Q: An arginine projects from a helix of the target, a DUF4286 family protein from Silvanigrella, at a site that also takes in strands and loops. The binder is a nanobody, numbered sequentially along its chain.

Target: MILYEVTCILKEKKIEEDFVKYMTTKHVKEVFDTGCFFNASFIKTENPLIYRSSYFVKNKELLDNYVSNFAPKLRQDVINKFSEGAIEFQRTVCEVLFHDSI

Starting nanobody: QVQLQESGGGLVQAGGSLRLSCAASGRTDSIYTMGWFRQAPGTEREFVAAIIWSSGNTYYADSVKGRFTISIDKAKNTVYLQMNSLKPEDTAVYYCAADGIGYSGPSGYYWGQGTQVTVSS

Structure prediction before any mutation:
């Protein structure tokens, strides 16, 4: 089981409200609706202007399929909405060594 | 940072072949995927092909399946696009793109400057 996580660093406070609205009402759901992930969350960190999208994926094949076939358009949609350079993205891929849920 | 340099574009007749290269330099140790996109005048940039750096698994747009082949040489940090049976509709600027784990940057990709491919009828 893999955790795919995207850290979003906003370069200006003025886009924050629109960014959070876009992510929570549209973008994260579109990522989930690709069928590649079985869980999706959008997270506000304690650091100002830093957010995360966290996605659980069953295996690397599904993640590779997402990154190759879906991510190009979905990433371009964010750039079209907020202009290039307004948001920095950092992507991490983690193996889940322990998982427990309610 | 990752720097990407494309080469191998040019003019070719329909039915012909070209091989594009994209050399990566800088922080290449965290590359996850490399791929090719293309953009014709007046259109949005479209996905062509991608390869997963660790596994060598390949992915293609439907319009190029069976005609184009993506491959890597990890020792040279280079991705190739072999384009066979070229059609006039393949005419575009071809961009190399890289996606990396732990990269921080704009747009979600690092991009090359592009190489022109022109297919005459």
């Amino acid at each position: 089981m893999i955790l795919y996580e995207v850290t979003c660093i906003l370069k200006e406070k003025k886009i924050e409200e629109d960014f959070v609205k876009y992510m929570t009402t549209k973008h994260v759901k579109e990522v989930f609706d690709t069928g590649c992930f079985f869980n999706a969350s959008f997270i506000k960190t304690e650091n100002p202007l830093i957010y995360r999208s966290s996605y659980f994926v069953k295996n690397k094949e599904l993640l590779d399929n997402y990154v190759s076939n879906f991510a190009p358009k979905l990433r371009q949609d964010v750039i079209n909405k907020f202009s290039e350079g307004a948001i920095e993205f950092q992507r991490t891929v983690c193996e889940v060594l322990f998982h427990d849920s309610i | 940072q990752v720097q990407l340099q494309e080469s191998g574009g040019g003019l070719v007749q329909a039915g012909g072949s070209l091989r594009l290269s994209c050399a990566a330099s800088g922080r290449t140790d965290s590359i996850y995927t490399m791929g090719w996109f293309r953009q014709a005048p007046g259109t949005e940039r479209e996905f062509v092909a991608a390869i997963i750096w660790s596994s060598g698994n390949t992915y293609y747009a439907d319009s190029v399946k069976g005609r184009f082949t993506i491959s890597i040489d990890k020792a040279k940090n280079t991705v190739y696009l072999q384009m066979n049976s070229l059609k006039p509709e393949d005419t575009a600027v071809y961009y190399c793109a890289a996606d990396g784990i732990g990269y921080s940057g704009p747009s979600g990709y690092y991009w090359g400057q592009g190489t022109q491919v022109t297919v005459s009828s």

What kind of evidence is there?

A: Every structure and every change in binding is computed, and none is measured. Each trial makes substitutions in the parent sequence, the best design up to that point.

Q: The first trial pairs Y59Q in the nanobody's CDR2 with Y109E in CDR3. What do those tyrosines touch?

A: The starting design has no reliable pose, so neither has assignable contacts. The pair is computed to be unfavorable. The variant's position is uncertain too, leaving no structural explanation.

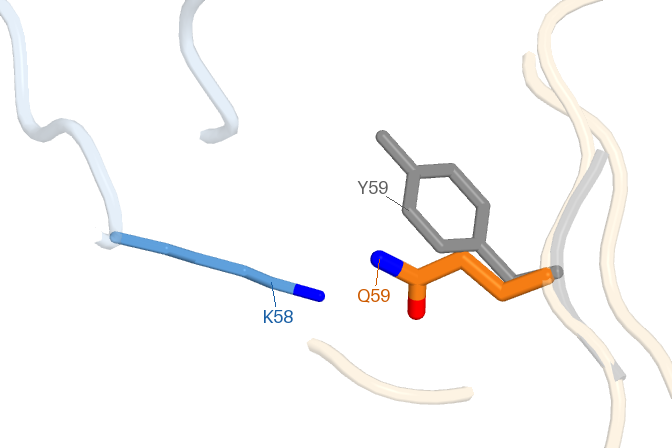
Y59Q near target K58, with the old binder laid onto the new pose; close-ups show old side chains gray, new ones orange and target residues blue. Here and below, any dashes link polar atoms that lie close in one sampled model; only those that persist from model to model count as bonds in the text.

Q: What about S104R, at a CDR3 serine with no known partner?

A: It is computed to be favorable and enters the parent sequence. A pose emerges, with R104 lying against target E88 and Q90 and forming a salt bridge to E88. A long, positive side chain probably anchors the loop to this strand.

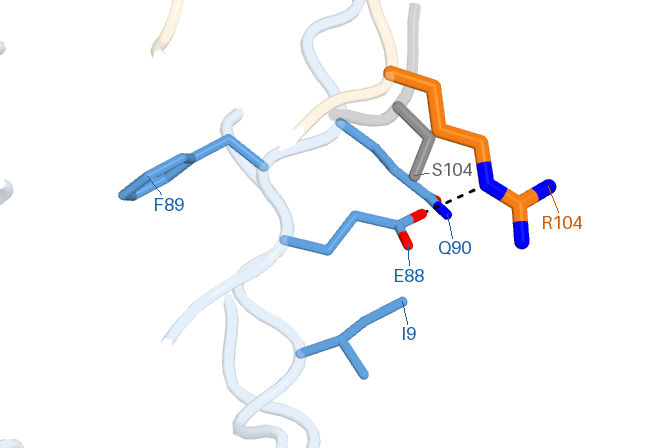
S104R with target I9, E88, F89 and Q90.

Q: And G105F with G108V?

A: Both CDR3 glycines hydrogen-bond through their backbones, G105 to the backbone of target F89 and G108 to target R91. Replacing them is computed to be strongly unfavorable, and the pose becomes unreliable. Side chains may crowd this close approach, though either substitution could be responsible.

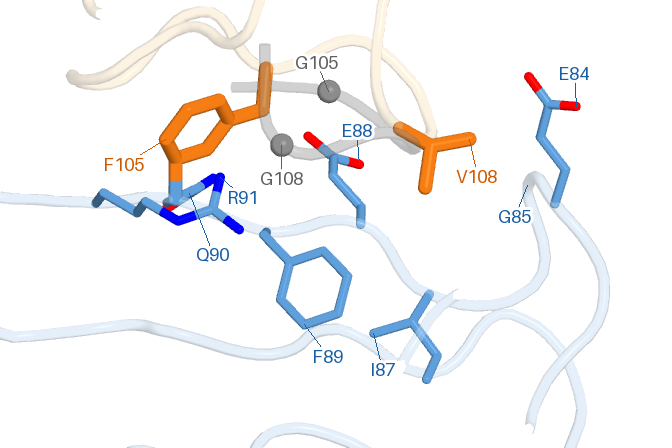
G105F and G108V with target I87, E88, F89 and R91.

Q: What happens with D99L and R104A?

A: In CDR3, D99 forms a salt bridge with the target's helical arginine, R75, while R104 pairs with E88. The change is computed to be very unfavorable. No dependable pose remains, plausibly because neutral side chains cannot keep either bridge, but their separate costs are unknown.

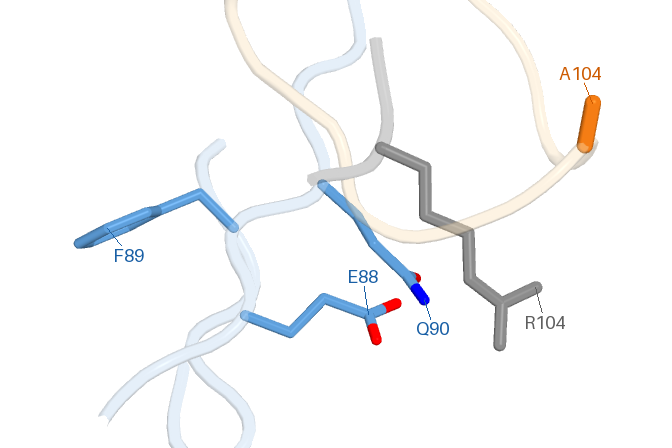
R104A laid onto the earlier pose, with target E88, F89 and Q90.

Q: CDR3's S107 only grazes target I79. How does S107N fare?

A: On this parent sequence, it is computed to be unfavorable. The pose turns uncertain, and the serine's slight contact does not explain why.

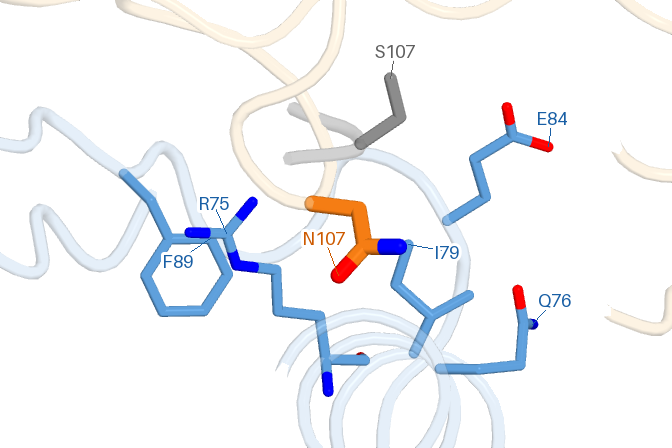
S107N with target R75, Q76 and I79.

Q: Y109 rests against target R75 and hydrogen-bonds to it. What does Y109F do?

A: The effect is computed to be sharply unfavorable, with no trustworthy pose. Phenylalanine keeps the ring and lacks only the hydroxyl, which suggests that the hydrogen bond matters.

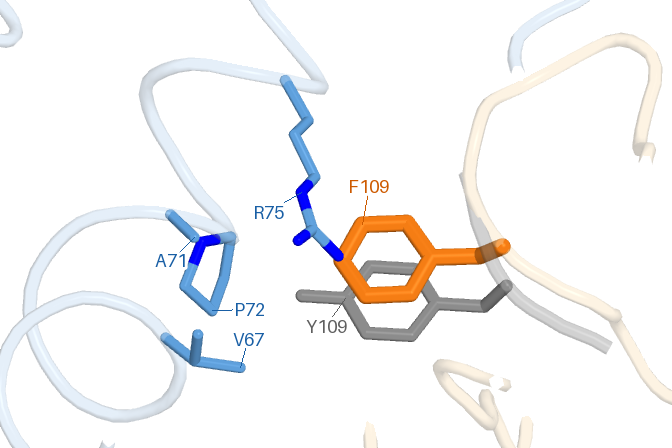
Y109F with target V67, P72 and R75.

Q: How about I101E with G108W, both in CDR3?

A: I101 leans on target V93, and G108's backbone bonds to R91. Together, the substitutions are computed to be highly unfavorable, and the binder has no clear placement. A charge beside valine could be costly, as could a bulky ring replacing glycine.

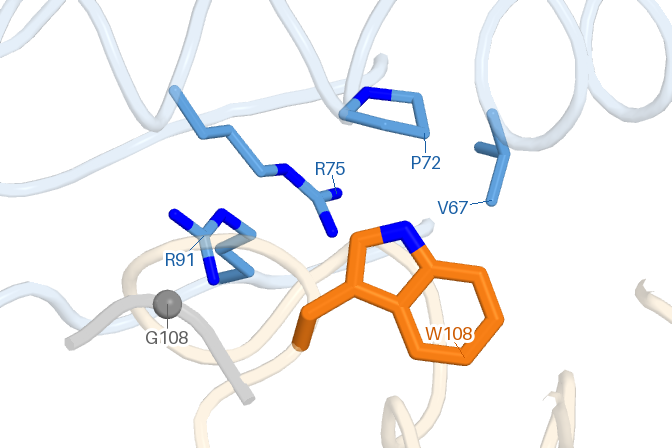
G108W laid onto the earlier pose, with target P72, R75 and R91.

Q: Y59 now lies against target S68 and N69. What comes of Y59L?

A: Leucine is computed to be strongly unfavorable. The pose is no longer credible, perhaps because a branched, purely hydrophobic side chain suits these polar neighbors poorly.

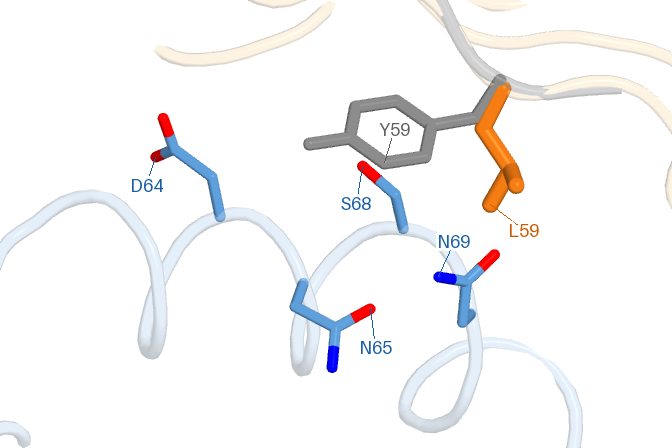
Y59L laid onto the earlier pose, with target S68 and N69.

Q: Does S107L change anything, given the serine's faint touch on target I79?

A: It is computed to be unfavorable and leaves the pose unresolved. A hydrophobic neighbor is evidently not enough to make leucine suitable, and the contacts say no more.

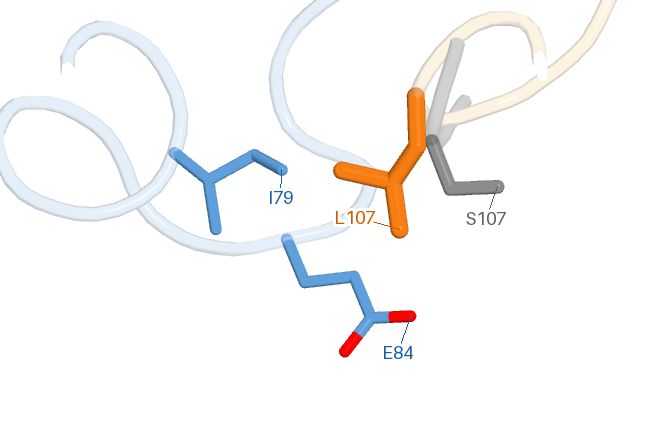
S107L with target I79 and E84.

Q: In CDR1, Y32 sits against target L63 and hydrogen-bonds to D64. What about Y32R?

A: Although arginine could in principle pair with D64, the substitution is computed to be very unfavorable. No reliable pose survives. Tyrosine's combination of a flat nonpolar surface and a hydroxyl may be hard to replace.

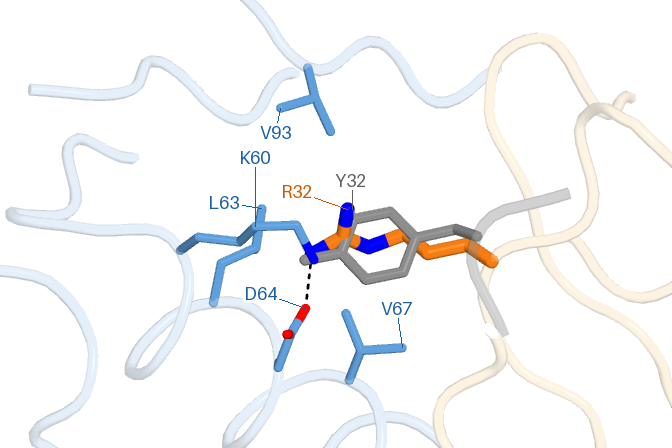
Y32R with target K60, L63 and D64.

Q: And Y32T, starting from those same contacts?

A: Threonine is also computed to be strongly unfavorable, again without a settled pose. It has a hydroxyl but probably lacks the reach, so both results point toward the full tyrosine side chain.

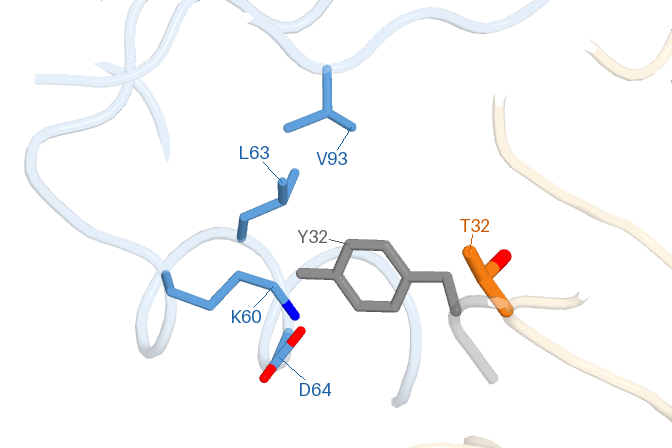
Y32T with target L63 and D64.

Q: The next trial combines I52F and S54R in CDR2 with G100I in CDR3. What is there beforehand?

A: I52 contacts target D64, S54 hydrogen-bonds to K60, and G100 brushes R91. The combination is computed to be favorable, and all three are carried forward. F52 spreads across target D64, V67 and S68, R54 has no consistent partner, and I100 still only brushes R91. Nanobody W111 gains a hydrogen bond to target E84, while Y32 loses its packing against L63, and R104 against E88. The ring's broader coverage of the helix may help, but no substitution is tested alone.

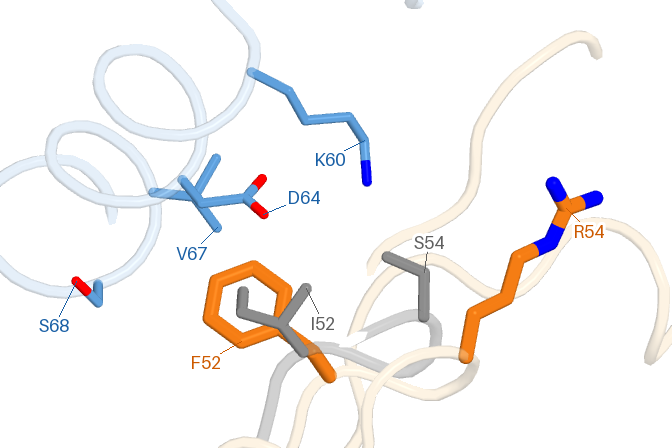
I52F and S54R with target K60, D64, V67 and S68.

Q: What about T33G in CDR1 together with Y59S?

A: T33 just reaches target V67, and Y59 rests on S68. This pair is computed to be strongly favorable and joins the parent sequence. G33 makes no lasting contact, while S59 hydrogen-bonds to the backbone of S68. Framework R45 gains a backbone hydrogen bond to target Q76, plus packing and a salt bridge with E84. The W111 bond disappears, as does the packing of F52 against D64 and Y109 against R75.

Smaller side chains may let the nanobody settle differently. That would fit serine suiting position 59 where leucine and glutamine variants fare worse, though T33G could deserve the credit.

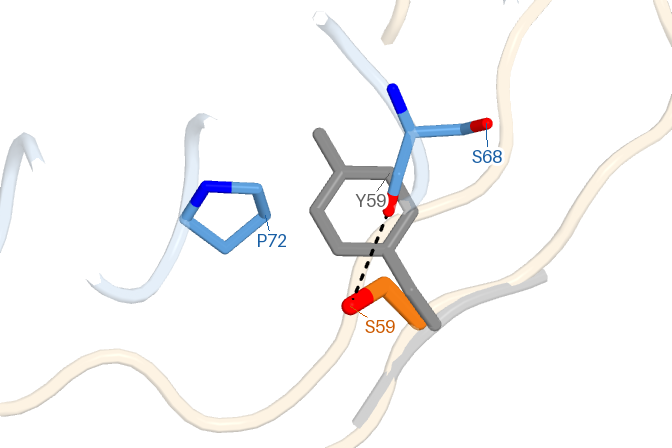
Y59S with target S68 and P72, the old binder laid onto the new pose.

Q: How do S55A in CDR2 and P106A in CDR3 fare?

A: S55 touches target D64, and P106 skims E84, I87 and E88. The double substitution is computed to be highly unfavorable, leaving the pose in doubt. Losing either a polar contact or proline's restraint on the loop could account for it.

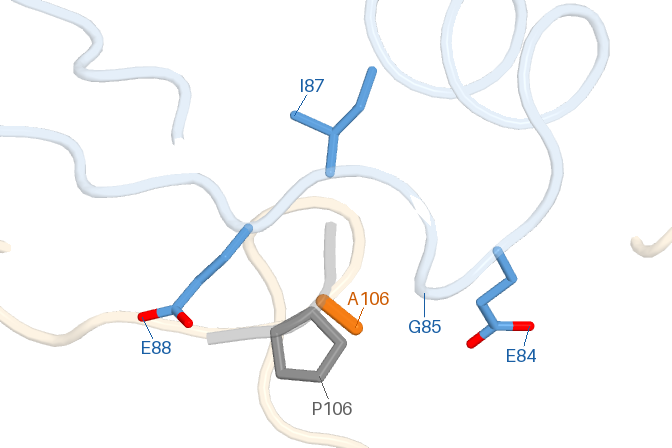
P106A with target E84, G85, I87 and E88.

Q: What does S107N do in the current parent sequence?

A: S107 now presses against target I79, with backbone hydrogen bonds to R91 and to the backbone of I87. This time asparagine is computed to be favorable, and it is kept. N107 makes the same contacts, so they do not explain the gain. The reversal suggests that the intervening substitutions have changed what this position can accommodate.

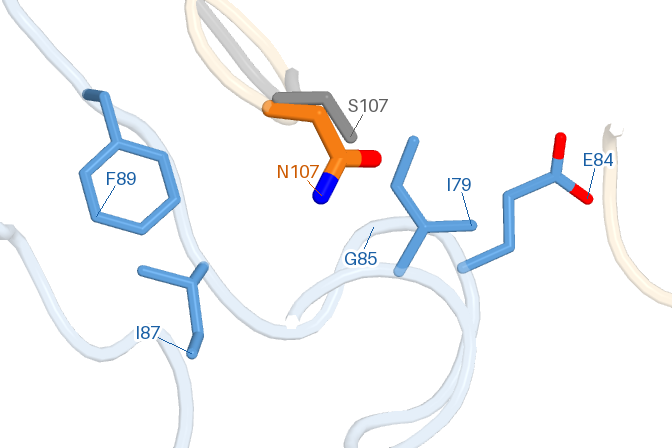
S107N with target I79, I87 and F89.

Q: And P106L, where the proline lightly touches target I87 and E88?

A: That is computed to be strongly unfavorable. L106 lies against target E84 and G85, while nanobody S55 loses its contact with D64. As with the alanine variant, proline's value may lie in shaping the loop, and new local contacts do not compensate.

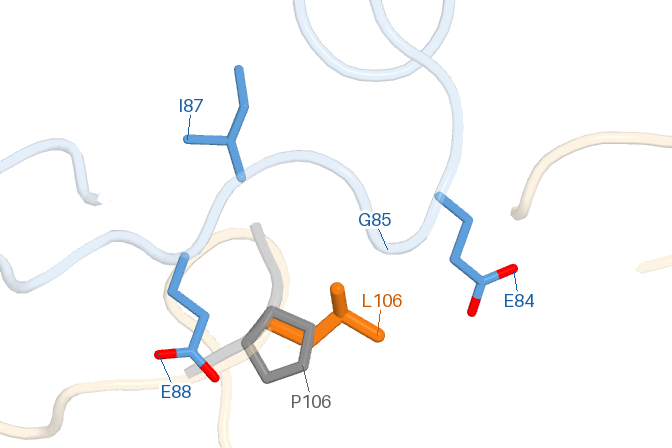
P106L with target E84, G85, I87 and E88.

Q: Which design is best overall?

A: The one carrying T33G, I52F, S54R, Y59S, G100I, S104R and S107N. It has a confidently modelled interface and is predicted to bind far better than the start.

Final nanobody: QVQLQESGGGLVQAGGSLRLSCAASGRTDSIYGMGWFRQAPGTEREFVAAIFWRSGNTSYADSVKGRFTISIDKAKNTVYLQMNSLKPEDTAVYYCAADIIGYRGPNGYYWGQGTQVTVSS

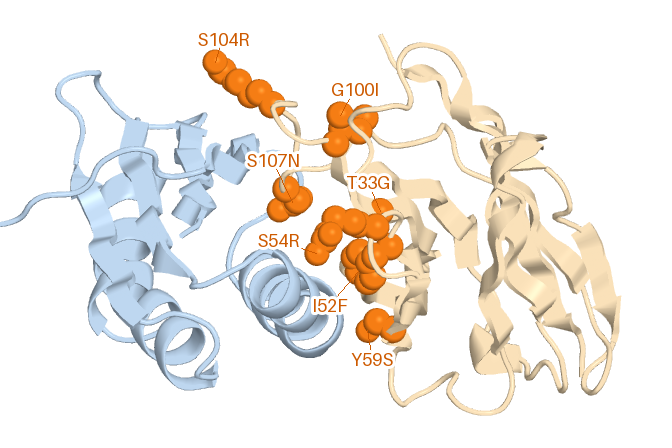
The final complex, with the target pale blue, the binder pale orange and side chains that differ from the start as orange spheres.

Q: What does this target want from a binder?

A: The predictions favor complementary charges: nanobody R104 against target E88, despite the nearby positive K11, and D99 against target R75, supported by the Y109 hydroxyl. CDR3 also grips the target's strand through backbone hydrogen bonds from G102, G105, N107 and G108, with P106 probably holding its shape.

Along the target's helical surface from K60 to S68, they favor aromatic Y32 and F52 over V67, and compact polar residues at binder positions 55, 57 and 59. In the final model, R54 also forms salt bridges with target E61 and D64. The framework contributes as well, with F37 on target I79, F47 on P72 and R45 paired with E84.

The predictions argue against bulk at binder positions 105 and 108, removing the CDR3 salt bridges, replacing Y32, Y109 or P106, and leucine at 59 or 107. Some of these warnings rest on paired substitutions, and S107N shows that a preference can change with the parent sequence.